# Editing a helical minibinder against an Artemisia annua X8 domain

The starting design was a 70-residue minibinder that laid its first helix across an X8 domain-containing protein from Artemisia annua.

Target sequence: MIIEQDKRWCVSRSQTPASKLQQVLDNVCARLDCKEILPGGSCYAPNNYINHGSYAIDLDYRVNNVCDASYATITNKDPSFETCVYP

Starting binder sequence: GEEEEEGEEEEELRLMRFQIRYLVRYRRQFLREARSGSLSPAQRRSQYRFIRNALSNPELRRRFRRELRQ

Here is the predicted structure of the unmutated complex.
Amino acid sequence: MIIEQDKRWCVSRSQTPASKLQQVLDNVCARLDCKEILPGGSCYAPNNYINHGSYAIDLDYRVNNVCDASYATITNKDPSFETCVYP
Amino acid sequence: GEEEEEGEEEEELRLMRFQIRYLVRYRRQFLREARSGSLSPAQRRSQYRFIRNALSNPELRRRFRRELRQ
Repeated sequence: MIIEQDKRWCVSRSQTPASKLQQVLDNVCARLDCKEILPGGSCYAPNNYINHGSYAIDLDYRVNNVCDASYATITNKDPSFETCVYP
Repeated sequence: GEEEEEGEEEEELRLMRFQIRYLVRYRRQFLREARSGSLSPAQRRSQYRFIRNALSNPELRRRFRRELRQ
């Protein structure tokens, strides 16, 4: 038996609109450390709402255990890529 | 929708404005905490370096400075 679900992440759905992701960014990054998605950060590229919003969503999930299914989804597949490590 | 989302350029500018708001707020909090003695020397250096690195983009830096002046 293989245990595949030790860690989970919360990430943006592909169809989540930029206006919702902007609200998420404003809310999360006012309370939590979003330095990694600012220029020079390891998760800045690509510079778009889905990328930055997904990171912020996962940050709030890690810290506060919240994942709102109306615009995000749980995954057991590590969404990290290149230099960007999701919390 | 599409009527409110005028294109990739407008979306990029909106995201840049978020980045500027974050940096302005971050700098303001940094200065406040530094004056009150709430930061260790290592924290002060690290937070200052973050601000400097984030402003490596000339256009973002120009808009950031404008926002600080209002």

All structures and effects on binding described here came from computation, and none was measured in an experiment.

At one end of the binder's contact strip, E11, R14 and L15 gathered around target Y49. In the middle, F18 lay against target L25 and C29, while Y22 reached target C29, C34 and L38. Binder Q19 and L23 also met target L38, and Y26 rested on target K35. From helix 2, F50 touched target K35 and L38.

Each candidate was made from the template, meaning the best design so far, and compared with it. Residues belong to the binder unless labelled as the target's.

## Candidate 1: R14H+F50M

R14H+F50M was predicted to impair binding severely. In helix 1, R14 had hydrogen-bonded to target Y49, whereas the shorter histidine only leaned against it, and the neighbouring L15 lost its backbone hydrogen bond to the same tyrosine. In helix 2, M50 kept the contacts with target K35 and L38. The lost bonds offer a plausible explanation, although neither edit was tested alone.

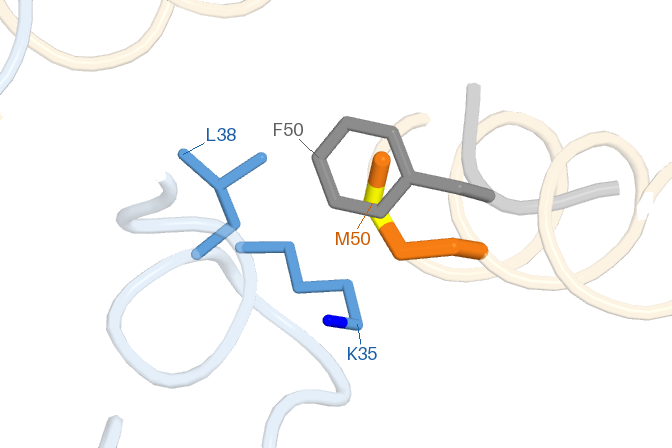
F50M beside target K35 and L38, with the old side chain in gray, the new one in orange and target residues in blue. The close-ups each come from a single predicted structure, whose polar contacts are dashed; the text goes by what most predictions agree on, which may be fewer bonds.

## Candidate 2: Q19L+L60F

Q19L+L60F was predicted to stabilize the complex. Q19 had touched target L38 and hydrogen-bonded to target N47; leucine instead settled against target I37. In helix 3, L60 had only grazed target P39, while the larger phenylalanine packed against it. Better nonpolar contact may have outweighed the loss of that hydrogen bond and of a salt bridge between R21 and target D26. Both edits entered the template.

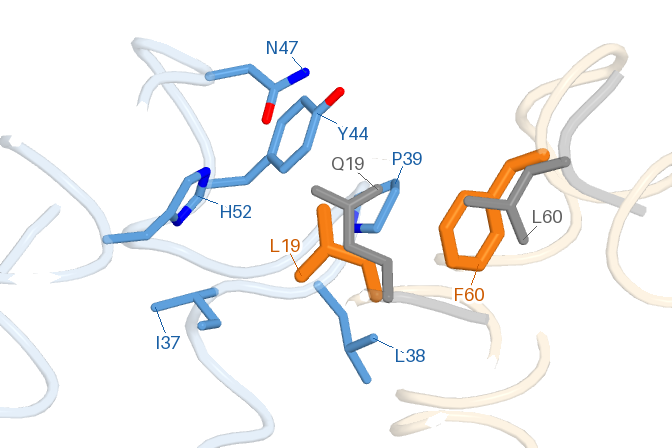
Q19L+L60F with target I37, L38, P39 and N47.

## Candidate 3: L15V+A54Q

L15V+A54Q was predicted to destabilize the complex greatly. L15 had fitted against target N47, N48 and Y49, and A54 in helix 2 had sat close enough to target P39 for their backbones to hydrogen-bond. The variant could not be placed reliably, so its contacts are unknown. Valine has less reach than leucine and suits helices less well, and glutamine may have crowded a close approach.

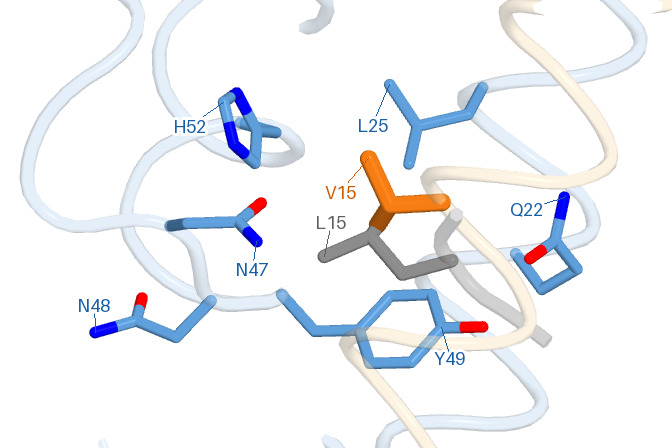
L15V laid onto the template's pose, near target N47, N48 and Y49.

## Candidate 4: L19M+Y22E

With L19M+Y22E, predicted binding was badly impaired. Methionine extended beyond target I37 to target L38, P39 and H52. Y22, however, had lain against target C29, C34, K35 and L38 and hydrogen-bonded to the backbone there, and glutamate retained only the contact with target L38. Replacing a broad ring with a short, charged side chain probably cost more than methionine could add.

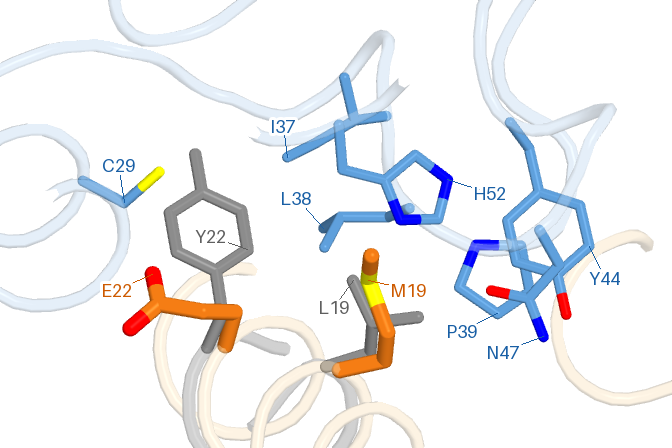
L19M+Y22E among target C29, I37, L38, P39 and H52.

## Candidate 5: F18L+F60L

F18L+F60L sharply destabilized the modelled complex. F18 had covered Q22, L25 and C29 along a target helix, and F60 had covered target P39. No dependable binding geometry emerged for the variant. Leucine preserves hydrophobicity, so the size or flat shape of at least one ring may have mattered.

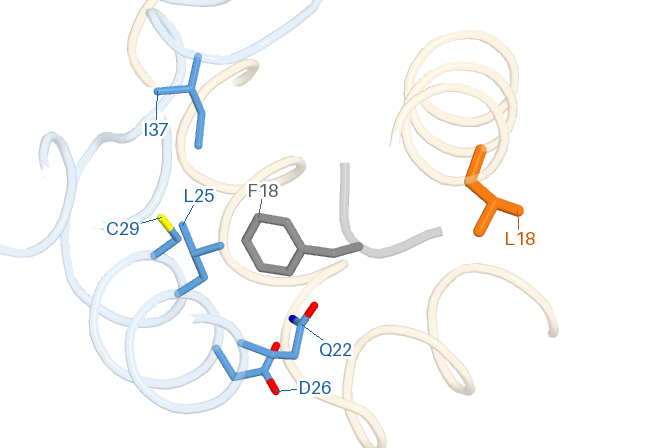
F18L laid onto the template's pose, facing target Q22, L25 and C29.

## Candidate 6: F18T+L19I

F18T+L19I was predicted to impair binding heavily. The template's contacts from F18 to the target helix and from L19 to target I37 gave way to an uncertain placement. Threonine offers far less nonpolar surface than phenylalanine. Both new side chains also branch at the beta carbon, which may have strained the middle of helix 1.

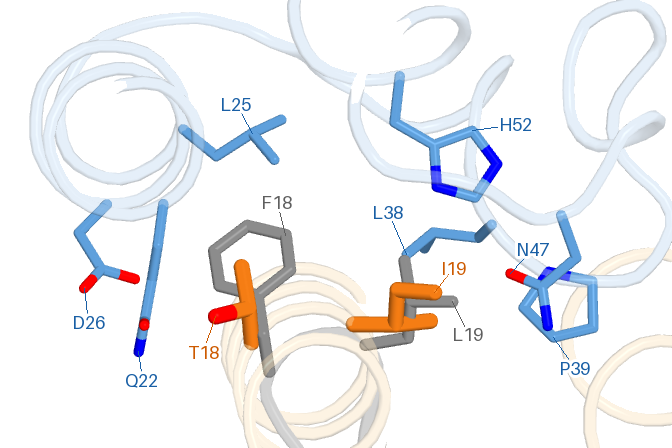
F18T+L19I with target Q22, L25, L38 and P39.

## Candidate 7: Y22W+F60L

For Y22W+F60L, the prediction was a strongly destabilized complex. The binder found no trustworthy position, leaving only the old contacts to reason from. Tryptophan is bulkier than tyrosine and lacks its hydroxyl, so it may have been unable to reproduce the bonds to the backbone of target C34 and K35. The second edit removed the ring that had rested on target P39.

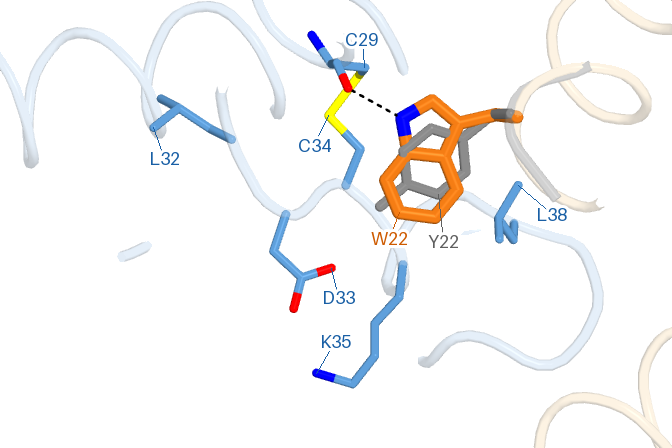
Y22W near target C29, C34, K35 and L38.

## Candidate 8: E33K+A34V

E33K+A34V left predicted binding essentially unchanged. These helix 1 positions made no lasting contact with the target before or after, which probably explains why even a charge reversal was tolerated. The edits were not carried forward.

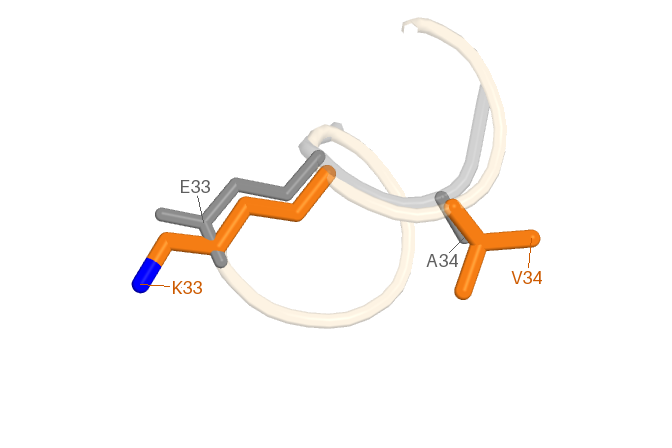
E33K+A34V, with no target residue near enough to be drawn.

## Candidate 9: E11M+L23F

E11M+L23F was predicted neither to improve nor to impair binding appreciably. Methionine touched target A18 and Y49 as glutamate had, and phenylalanine took over leucine's contact with target L38. R14 lost its hydrogen bond to target Y49. The new side chains gained no new partners, consistent with the neutral result, and the template was retained.

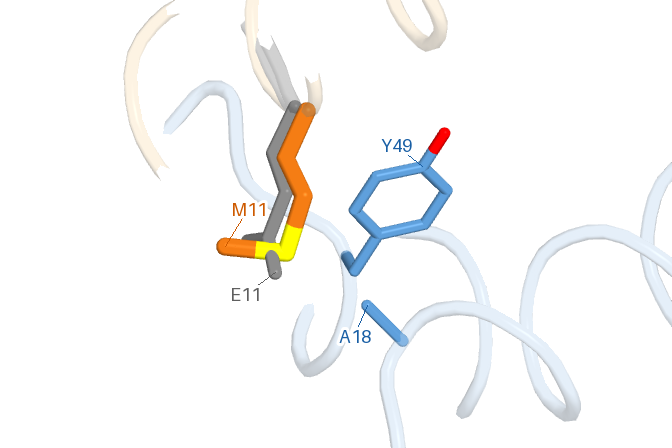
E11M next to target A18 and Y49.

## Candidate 10: L23M+A54R

L23M+A54R was predicted to destabilize the complex severely. M23 still met target L38. R54 spread over target L38, P39 and G40 and bonded to the proline's backbone, but the backbone-to-backbone bond made by alanine disappeared. Y26 also left target K35, and F50 left target E36. A long arginine may have disturbed the seating of helix 2 even as it touched more of the target.

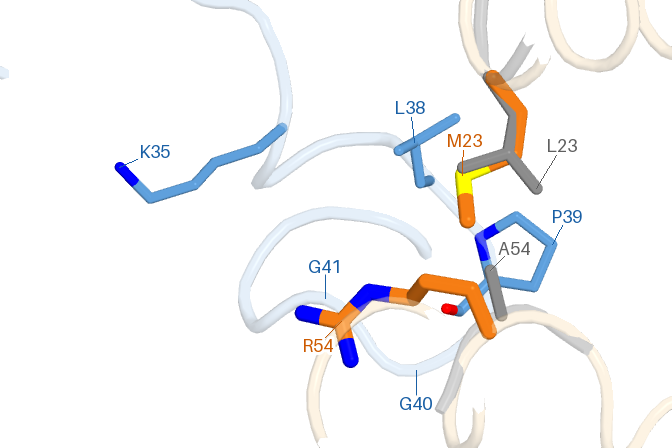
L23M+A54R against target L38, P39 and G40.

## Candidate 11: N53E+A54V

N53E+A54V greatly impaired computed binding. N53 had brushed target P39 and G40, and glutamate made no persistent contact. V54 still touched target P39 but lost the backbone hydrogen bond. Every larger replacement for A54 had now accompanied a large setback, suggesting little room beside this target loop, though each came with another edit.

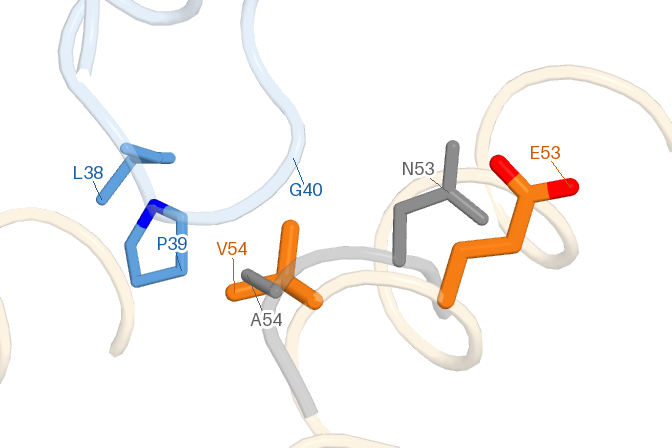
N53E+A54V beside target L38, P39 and G40.

## Candidate 12: E11A+F50T

E11A+F50T was predicted to improve binding. Alanine kept the contact with target Y49 but gave up target A18, and threonine kept target K35 but gave up target E36. Y22 also stopped packing against target K35. These thinner contacts do not explain the gain. Both edits were carried into the template.

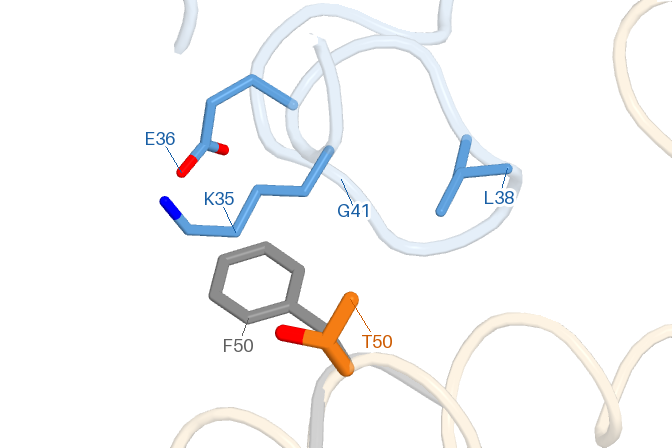
F50T near target K35, E36 and L38.

## Candidate 13: L19F+Y22M

L19F+Y22M destabilized the predicted complex. F19 added target L38, P39, Y44 and H52 to leucine's contact with target I37. M22 preserved packing against target C29, C34 and L38, but lost tyrosine's hydrogen bonds to target D33 and the backbone of target C34 and K35. The extra nonpolar contact apparently could not replace those bonds.

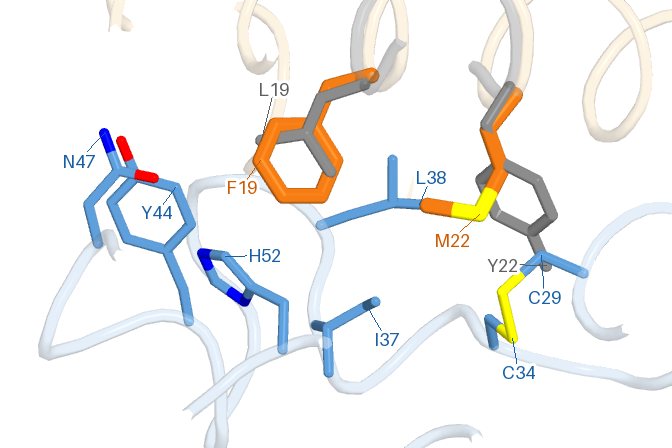
L19F+Y22M among target C29, C34, I37, L38, Y44 and H52.

## Candidate 14: L19I+F60L

L19I+F60L was predicted to impair binding. Residue 19 shifted from target I37 to target P39, which L60 also touched, and Y22 lost its bonds to target D33 and K35. Still, the binder kept a defined position. This hints that the edits at 18 and 22 drove the larger losses in candidates 5 to 7, although those used an earlier template.

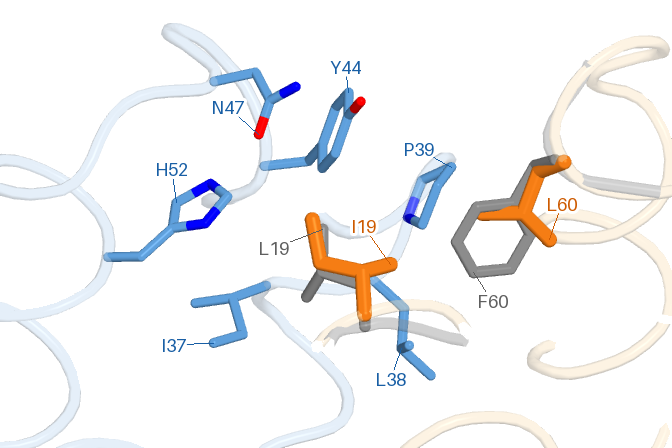
L19I+F60L with target I37, L38 and P39.

## Candidate 15: R14Y+Y26A

R14Y+Y26A was predicted to destabilize the complex. Arginine had lain against target Q22 and Y49 and hydrogen-bonded to the latter, while tyrosine only skimmed them. At position 26, alanine no longer reached target K35. Both ends of the helix 1 contact strip seem to have loosened, despite new contacts from L15 to target H52 and from L19 to target Y44.

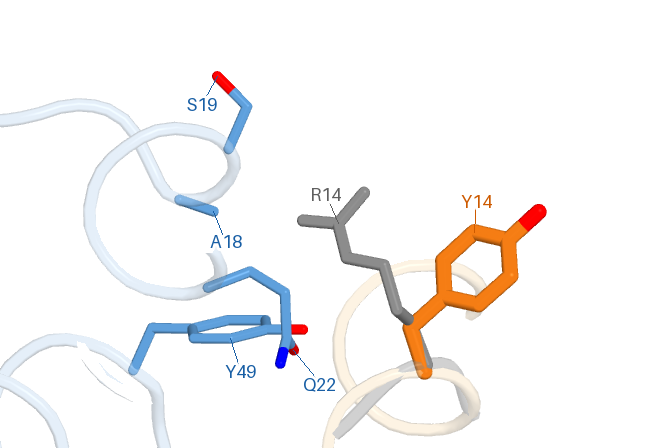
R14Y beside target Q22 and Y49.

## Candidate 16: A11E+F18S

A11E+F18S drastically impaired predicted binding. A11 had touched target Y49 and F18 had covered target Q22, L25 and C29, but the variant had no reliable bound arrangement. Earlier templates had accommodated E11, so the likelier cause was a small, polar serine facing a largely nonpolar patch.

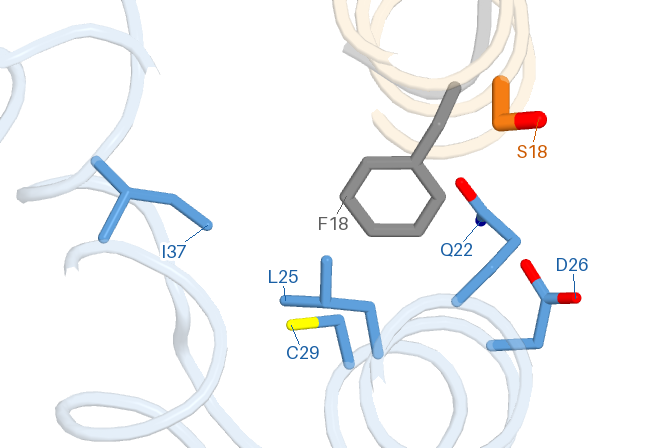
F18S laid onto the template's pose, opposite target Q22, L25 and C29.

## Candidate 17: L15F+Y22I

L15F+Y22I was predicted to destabilize the complex profoundly. The model was too uncertain to supply new contacts. Phenylalanine may have been too bulky for leucine's place against target N47, N48 and Y49, and an isoleucine side chain cannot form tyrosine's hydrogen bonds around target C34. Either edit could have been responsible.

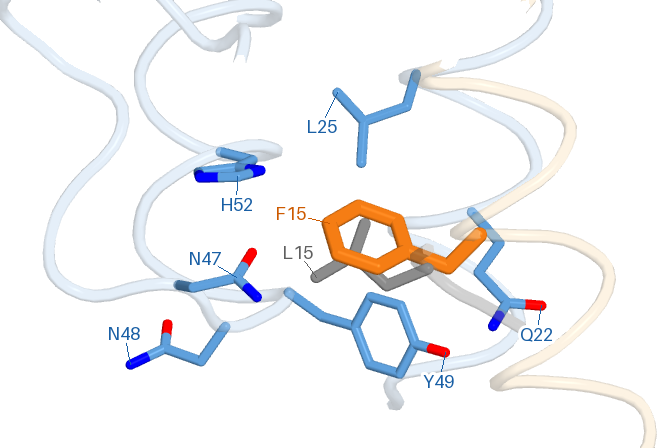
L15F near target N47, N48, Y49 and H52.

## The final design: E11A+Q19L+F50T+L60F

Candidate 12 was the best design overall. Its interface was modelled with confidence, and its accumulated edits were predicted to improve binding greatly over the start.

Final binder sequence: GEEEEEGEEEAELRLMRFLIRYLVRYRRQFLREARSGSLSPAQRRSQYRTIRNALSNPEFRRRFRRELRQ

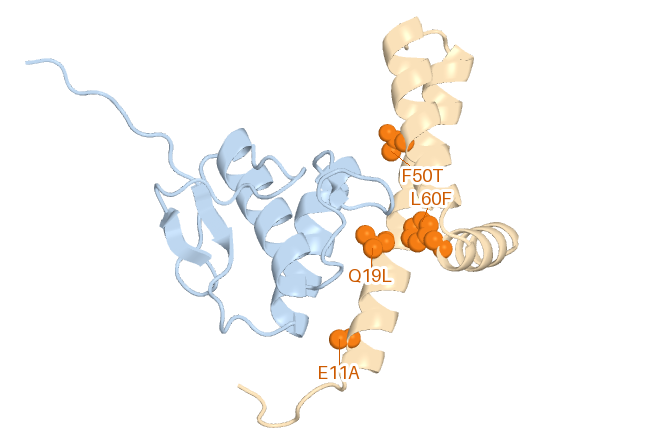
The final complex, with the target in pale blue, the binder in pale orange and the side chains of E11A+Q19L+F50T+L60F as orange spheres.

## What this target wants from a binder

The predictions favored an interface carried by helix 1, with a phenylalanine at 18 covering target L25 and C29 and a tyrosine at 22 combining ring packing with hydrogen bonds around target C34. Around these, they favored leucines at 15 and 19 against target Y49 and I37 respectively, an arginine at 14 reaching target Y49, and a tyrosine at 26 over target K35. Target P39 was best met by a small alanine at 54 and a phenylalanine at 60.

Position 23 accepted leucine or phenylalanine against target L38, and the small pair A11 and T50 was preferred for reasons the contacts left unclear. The predictions disfavored designs that shrank F18, replaced Y22, L15 or R14, or enlarged A54, even when the binder touched more of the target. Because edits always came in pairs, each single-position preference remains an inference.